Supplementary Note: Sequential Replacements in a Minibinder Modelled Against D-aminoacyl-tRNA Deacylase

An arginine close to the amino terminus of the target is the most distinctive feature of the site considered here: a positive charge on a β-strand, flanked by nonpolar and polar neighbours, that invites an acidic partner. The target was D-aminoacyl-tRNA deacylase from Actinomycetes, an enzyme that removes D-amino acids wrongly attached to tRNA. The binder was a minibinder of 69 residues. Structures and binding outcomes alike were computed, and none was measured by experiment.

Target sequence: MRAVIQRATSGEVRVDGEVVGRLALPAGSAGDEAGAGSAAQVSSRGVGTPGDVDATPGKATLAGEGSGGARQGLVVLLGVQRGDGPTQVTTIARKIAELRILDDERSALDVHAPILVISQFTLYGDTRKGRRPSWTHAAPGDEAEPLVDAVVADLRGRGLHVETGQFGAMMEVSLVNDGPFTVLVEA

Starting binder sequence: GKLRTMDEKYFLSLGVKFENGEFTVPAKLFNPDAPPDDEINYKYKRTKDELILITTLNGIKFTERLPRQ

A model of the two together, with the target as the first chain:
Amino acid sequence: MRAVIQRATSGEVRVDGEVVGRLALPAGSAGDEAGAGSAAQVSSRGVGTPGDVDATPGKATLAGEGSGGARQGLVVLLGVQRGDGPTQVTTIARKIAELRILDDERSALDVHAPILVISQFTLYGDTRKGRRPSWTHAAPGDEAEPLVDAVVADLRGRGLHVETGQFGAMMEVSLVNDGPFTVLVEA
Amino acid sequence: GKLRTMDEKYFLSLGVKFENGEFTVPAKLFNPDAPPDDEINYKYKRTKDELILITTLNGIKFTERLPRQ
């Protein structure tokens, strides 16, 4: 199982001109007006302050939302190989959730960053010019789709907001890469 | 996993030339099992603020916007 993970400030998937999934980032997160003297600042003592700080009883995200006001998230191109199973699902989901590529070397799990998962079986395809693509390593759709769903379910079970493309559809994917940062991971 | 800053400077380091509205890169950048001579084709647009990459892989169209230096 392979994933191409891209740090992004926007992302969406269209099928037949309609958005079927997006990176669920707050609009206008740039230029946040959270200034000094905010009451939220008092309740979040030790957040964003340099130095050795412990988790305090007052450190809480009162909004309780899954994506927690993150300015960036992950667009994940997920490829399923023949013979992939629960071990590969668990390993790839953990790598997506825990990879420290966000601001301040934080993971999606650390900041509850949104994730957009797109199944991309061409990660195992043959792209040779002038030949039919060979998918000899790529899992067939009936084998692949349940495993993609299992990765998404694992990430959601960690408390992450995950949206998807439409499996097997002719998708148009657009994103703004933030960095740009791109990582290939395997299980 | 390898972290890559895949910006305009990165593509220039691979020997890419932004001359004719498109370029290719080795497919093994994204698929380590790809044959050595397999390539991915990108169409591109450059503005003062960004590089826009457009590719189609197996019926999926990708449009990626990359900030410029």

In the starting model, the target's Arg2 formed a salt bridge with the binder's Asp33 and a hydrogen bond with the binder's Asn31. Beside it, the binder's fourth strand (residues 60 to 66) lay along the target strand running from Met171 to Asn177, joined to it by backbone hydrogen bonds from binder residues Lys61, Thr63 and Arg65. The binder's amino-terminal loop (residues 3 to 7) covered the target's Pro180, Phe181, Thr182 and Val183. Replacements were tried in turn, each on the parent sequence, meaning the best design reached by that point.

The first mutant carried Asp7Phe, in the amino-terminal loop. Relative to the parent sequence, it was predicted to bind far worse, and the parent was kept. Asp7 had rested against the target's Pro180. With phenylalanine there, the model no longer placed the residue with any confidence, so its new contacts cannot be read. The replacement removed a negative charge and added a bulky aromatic ring, and one or both changes may have been poorly tolerated at this spot.

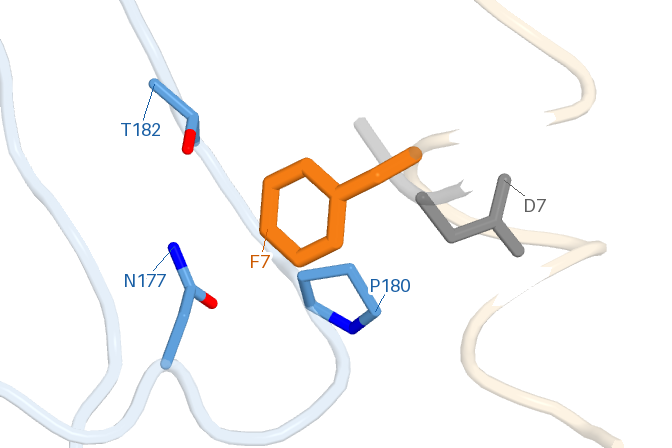
Asp7Phe laid onto the earlier design's pose, with the old side chain in gray, the new one in orange and the target's Asn177, Pro180 and Thr182 in blue. These views use one predicted model apiece and draw its polar contacts as dashes; a bond that most other predictions lack is treated as absent in the text.

The second mutant carried Leu3Met, near the start of the same loop. The replacement left the design an equally good binder by prediction, and the parent sequence did not change. Leu3 had packed against the target's Phe181 and Val183; Met3 kept Val183 but exchanged Phe181 for Ile101. Both side chains are nonpolar and of similar size, which probably explains why one could stand in for the other.

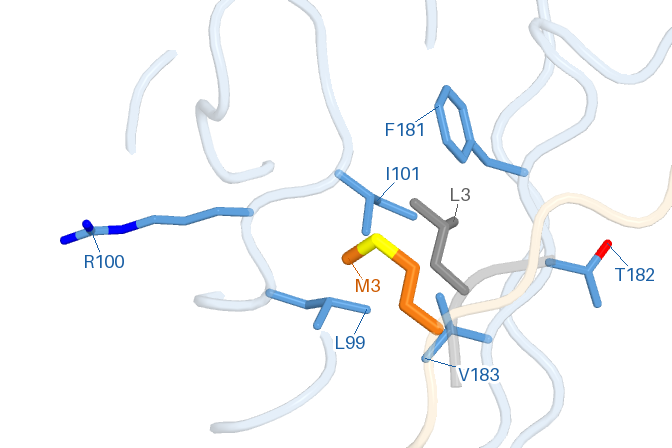
Leu3Met, shown with the target's Leu99, Arg100, Ile101, Phe181, Thr182 and Val183.

Next came Thr5Glu, two residues further along the loop. On this prediction, the replacement would make binding no different, and the parent sequence stood. Thr5 had touched the target's Pro180, whereas Glu5 lay against the neighbouring Phe181. Elsewhere, the binder's Leu57 gained a contact with the target's Thr122 and the binder's Asn58 lost one with Phe121. The likeliest reading is that one modest contact was traded for another.

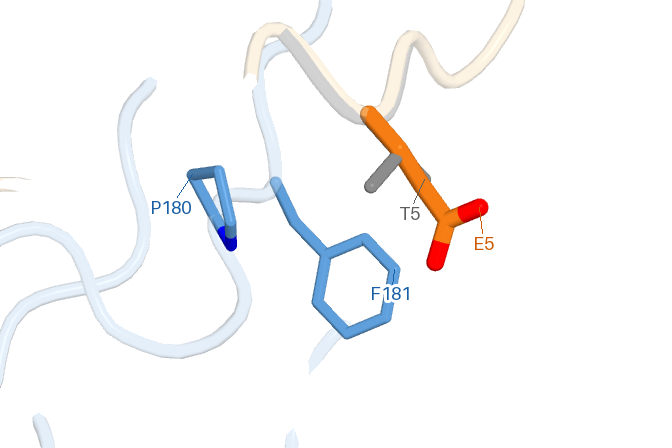
Thr5Glu, shown with the target's Pro180 and Phe181.

Asp38Ser altered a loop on the other side of the interface. The mutant showed unchanged predicted binding and was not carried forward. Asp38 had been in a mixed setting, with a salt bridge to the target's Arg128 but the like charge of the target's Asp126 close by. Ser38 only grazed the target's Tyr124, and the whole pose shifted: the binder's Ala34 and Pro35 moved onto Tyr124, while Asn31 lost its hydrogen bond to the backbone of Leu123 and Asn58 lost Phe121. Removing the charge gave up an attraction and a repulsion together, which may be why the balance held.

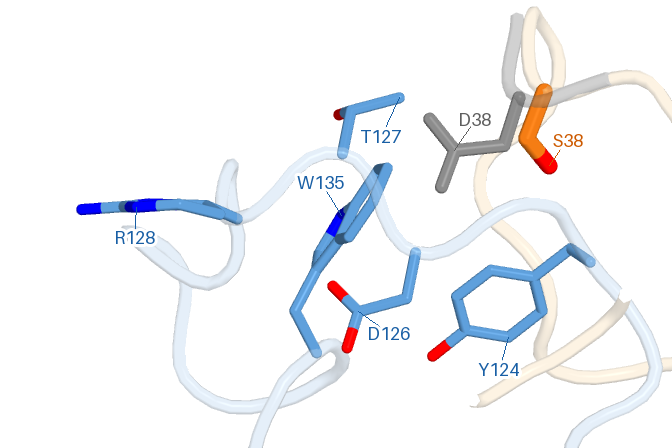
Asp38Ser, shown with the target's Tyr124, Asp126, Thr127, Arg128 and Trp135.

Phe30Val fell in the loop that leads to Asn31. Against the parent sequence, this mutant lost on predicted affinity, and it was set aside. Phe30 had packed against the target's Val4, on the same strand as Arg2. The smaller Val30 met Tyr124 instead, and the binder's Asn31 lost its hydrogen bond to the backbone of Leu123. That same hydrogen bond had also vanished in the Asp38Ser mutant without a predicted cost, so the loss of the large aromatic side chain over Val4 is the more likely cause.

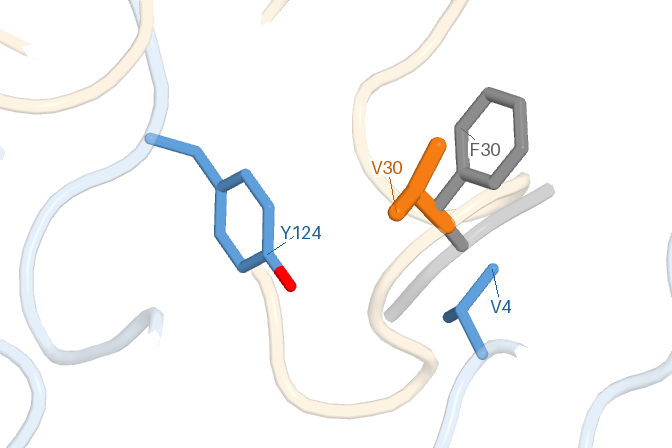
Phe30Val, shown with the target's Val4 and Tyr124.

Met6Tyr returned to the amino-terminal loop. What it did to this binder, as modelled, was keep affinity unchanged, and the parent sequence was retained. Both Met6 and Tyr6 packed against the target's Thr182. The salt bridge between the binder's Asp38 and the target's Arg128 disappeared from the model. Since the local contact survived, the position seems able to hold either a flexible nonpolar chain or a larger aromatic one.

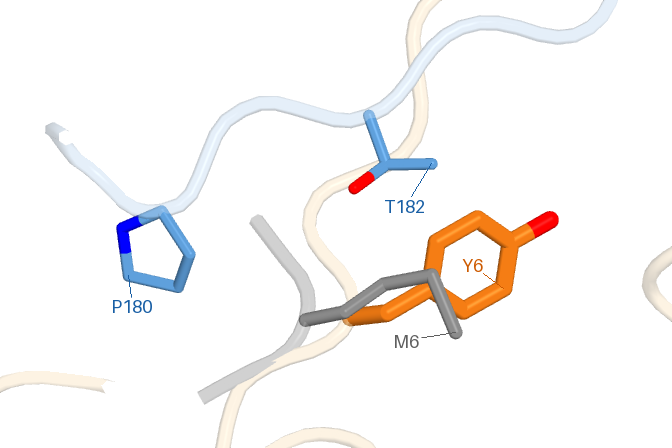
Met6Tyr, shown with the target's Pro180 and Thr182.

Lys2Leu lay at the very edge of that loop. Relative to the parent sequence, the mutant was predicted to bind about the same, and it was not adopted. Lys2 had made only light contact with the target's Thr182, Val183 and Leu184. In the mutant, the backbone of residue 2 hydrogen-bonded to the backbone of Leu184, while the Asp38 to Arg128 salt bridge was again missing. The lysine side chain had contributed little, so its charge was probably not important here.

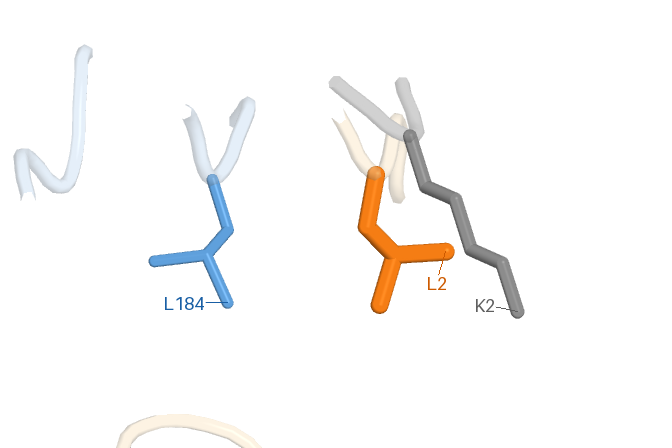
Lys2Leu, shown with the target's Leu184.

Asp38Lys reversed the charge at the position where serine had been tried. It left the design an equally good binder by prediction, and Asp38 remained in the parent sequence. The salt bridge to the target's Arg128 was gone, and Lys38 made only slight contact with that residue. Lysine would be expected to repel Arg128 but to suit the nearby Asp126, and these effects may have offset each other.

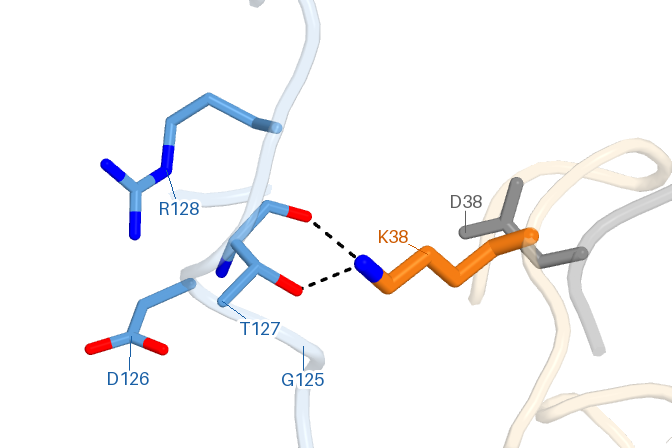
Asp38Lys, shown with the target's Gly125, Asp126, Thr127 and Arg128.

A double mutant, Asp33Leu/Lys61Leu, followed, with one replacement in the loop facing Arg2 and the other in the fourth strand. On this prediction, the pair would make binding weaker, and neither replacement was kept. Asp33 had formed the salt bridge with the target's Arg2; Leu33 merely packed against it. Residue 61 kept its backbone hydrogen bonds to Met171 and Val173 and its packing on Glu172. The lost salt bridge is the clearest change in contacts, but the two replacements were never separated, so the blame cannot be assigned with certainty.

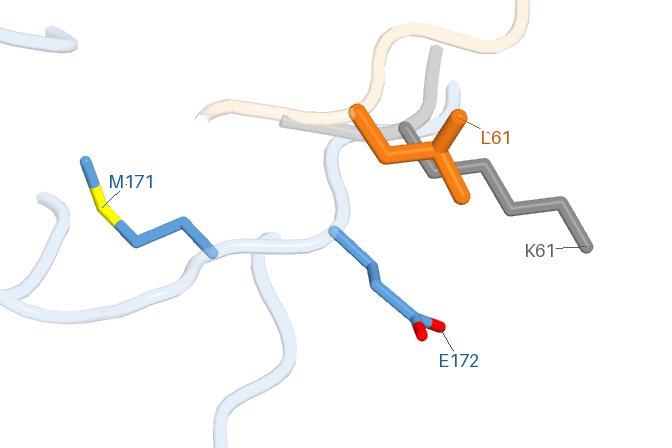
Lys61Leu from the double mutant, shown with the target's Met171 and Glu172.

Leu57Glu changed the binder's third strand. The mutant showed unchanged predicted binding, and the parent sequence was left alone. Leu57 had brushed the target's Gln120 and Thr122, and Glu57 brushed only Thr122. The salt bridge from Asp38 to Arg128 was absent once more. A side chain this marginal to the interface probably has little influence, whether nonpolar or charged.

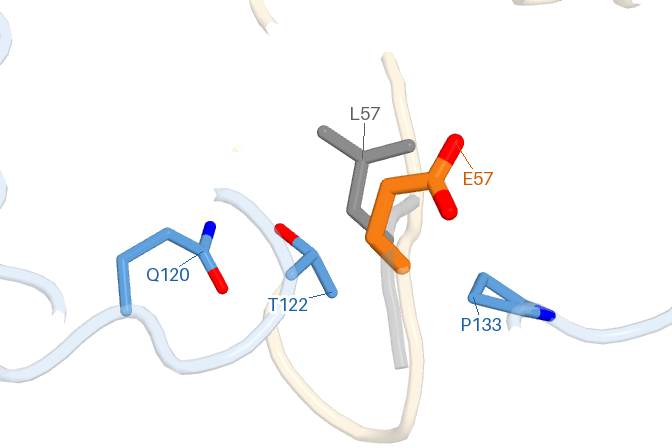
Leu57Glu, shown with the target's Gln120, Thr122 and Pro133.

Gly59Ser sat in the short loop just before the fourth strand. Against the parent sequence, the mutant tied on predicted affinity and went no further. Gly59 had come only lightly against the target's Met170 and Met171; Ser59 packed more firmly on Met170, while the Asp38 to Arg128 salt bridge was lost. The added side chain is small, and its extra contact was apparently too minor to matter.

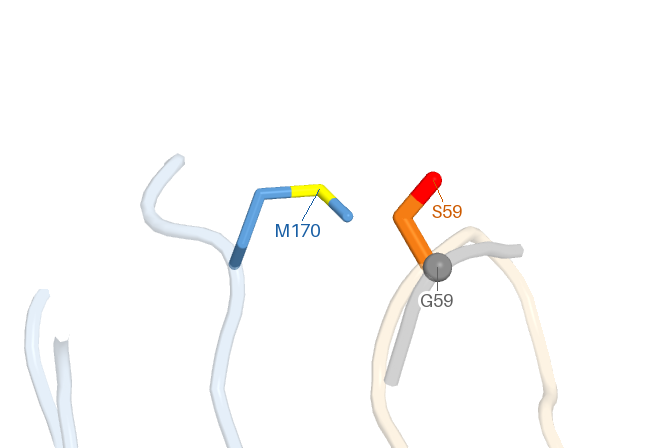
Gly59Ser, shown with the target's Met170.

Thr5Lys revisited the position where glutamate had been tried. What it did to this binder, as predicted, was raise affinity, and Lys5 entered the parent sequence. Thr5 had touched only Pro180 and Glu5 only Phe181, but Lys5 packed against both of these target residues. The binder's Leu3 also gained Ile101, and the backbone of Met6 hydrogen-bonded to that of Pro180. The Asp38 to Arg128 salt bridge was lost. The long lysine chain, able to cover both neighbours, probably accounts for the gain.

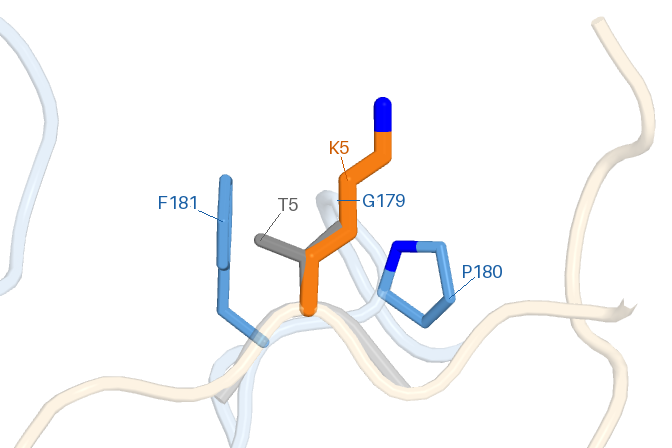
Thr5Lys, shown with the target's Gly179, Pro180 and Phe181.

The next double mutant, Asp38Arg/Glu64Gln, was built on the Lys5 parent, in which Asp38 no longer held a steady contact with the target. Relative to that parent sequence, it was predicted to bind better, and both replacements were carried forward. Arg38 packed against the target's Thr127. In the fourth strand, Gln64 kept the hydrogen bonds to the target's Gln6 and Asn177 and the packing on Leu175, though not the packing on Asn177; Lys5 also reached Gly179. Glutamine is polar but uncharged, so those hydrogen bonds evidently did not need a full negative charge. Which replacement brought the gain is unknown.

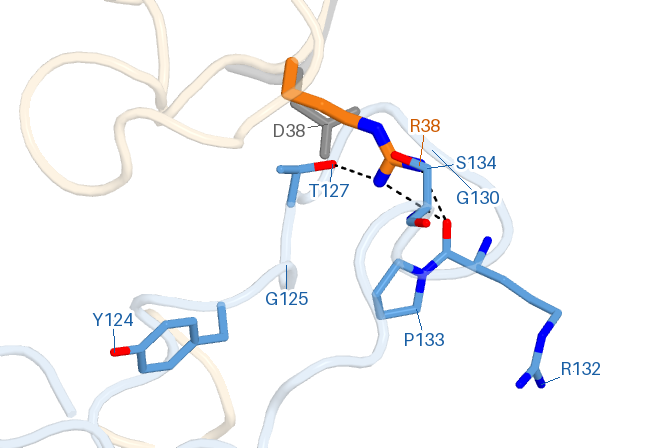
Asp38Arg from the double mutant, shown with the target's Tyr124, Gly125, Thr127, Gly130, Arg132, Pro133 and Ser134.

Leu66Ile was made at the end of the fourth strand. The replacement left the design a stronger binder by prediction, and Ile66 joined the parent sequence. Leu66 and Ile66 packed against the same two target residues, Asn177 and Pro180, so the contacts do not explain the improvement. The two side chains are equal in size and both nonpolar, which leaves a subtle difference in shape as a possible reason.

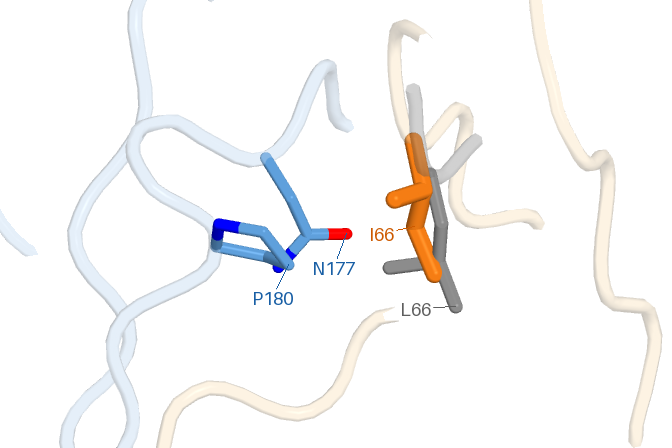
Leu66Ile, shown with the target's Asn177 and Pro180.

Asn58Asp, in the loop before the fourth strand, was the last replacement. On this prediction, it would make binding no different, and Asn58 was retained. Asn58 had packed against the target's Thr122; Asp58 kept that contact, added Phe121 and hydrogen-bonded to the backbone of Thr122. These extra contacts brought no predicted gain, and the model does not show why.

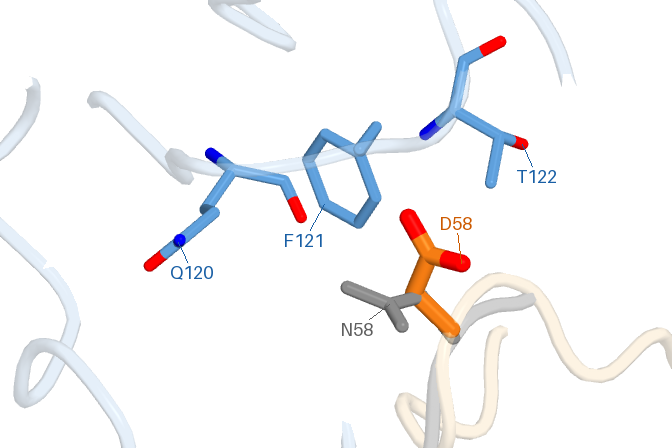
Asn58Asp, shown with the target's Gln120, Phe121 and Thr122.

The best design was therefore the parent sequence carrying Thr5Lys, Asp38Arg, Glu64Gln and Leu66Ile, predicted to bind far better than the starting binder, with a confidently modelled interface.

Final binder sequence: GKLRKMDEKYFLSLGVKFENGEFTVPAKLFNPDAPPDREINYKYKRTKDELILITTLNGIKFTQRIPRQ

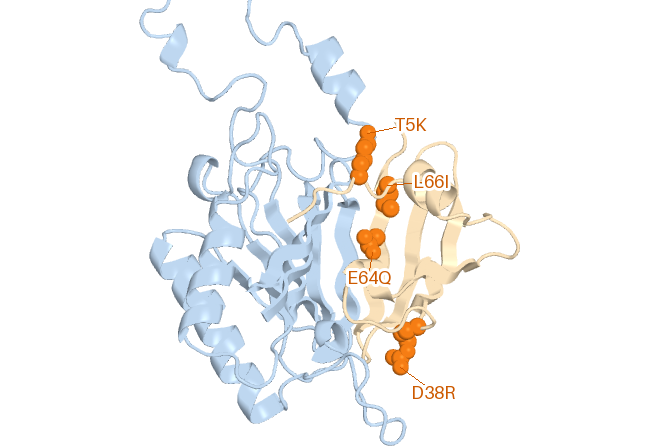
The whole final complex, with the target in pale blue, the binder in pale orange and the side chains that differ from the start as orange spheres.

Taken together, the predictions favor a binder that holds this target in three places. Along the target strand from Met171 to Asn177, they favor a pairing strand with regular backbone hydrogen bonds, a polar residue at position 64 to reach Gln6 and Asn177, and a nonpolar residue at 66, where isoleucine was preferred to leucine. Over Pro180 and Phe181, they favor a long lysine at position 5, ahead of threonine or glutamate, and a nonpolar residue at position 3. Near Arg2, they favor a large aromatic side chain at position 30 against Val4; an acidic residue at 33 is a sensible partner for the arginine, although its loss was tested only alongside Lys61Leu.

Position 38 is less settled. Aspartate, serine and lysine were predicted to be equivalent there, and arginine was tried only together with Glu64Gln. The salt bridge to Arg128 came and went without a predicted penalty, so it is a poor foundation for a design. Positions 2, 6, 57, 58 and 59 tolerated the single replacements tried, leaving room for other design needs. The changes to avoid, on these predictions, are a bulky aromatic in place of Asp7, a small side chain in place of Phe30, and the combined loss of Asp33 and Lys61.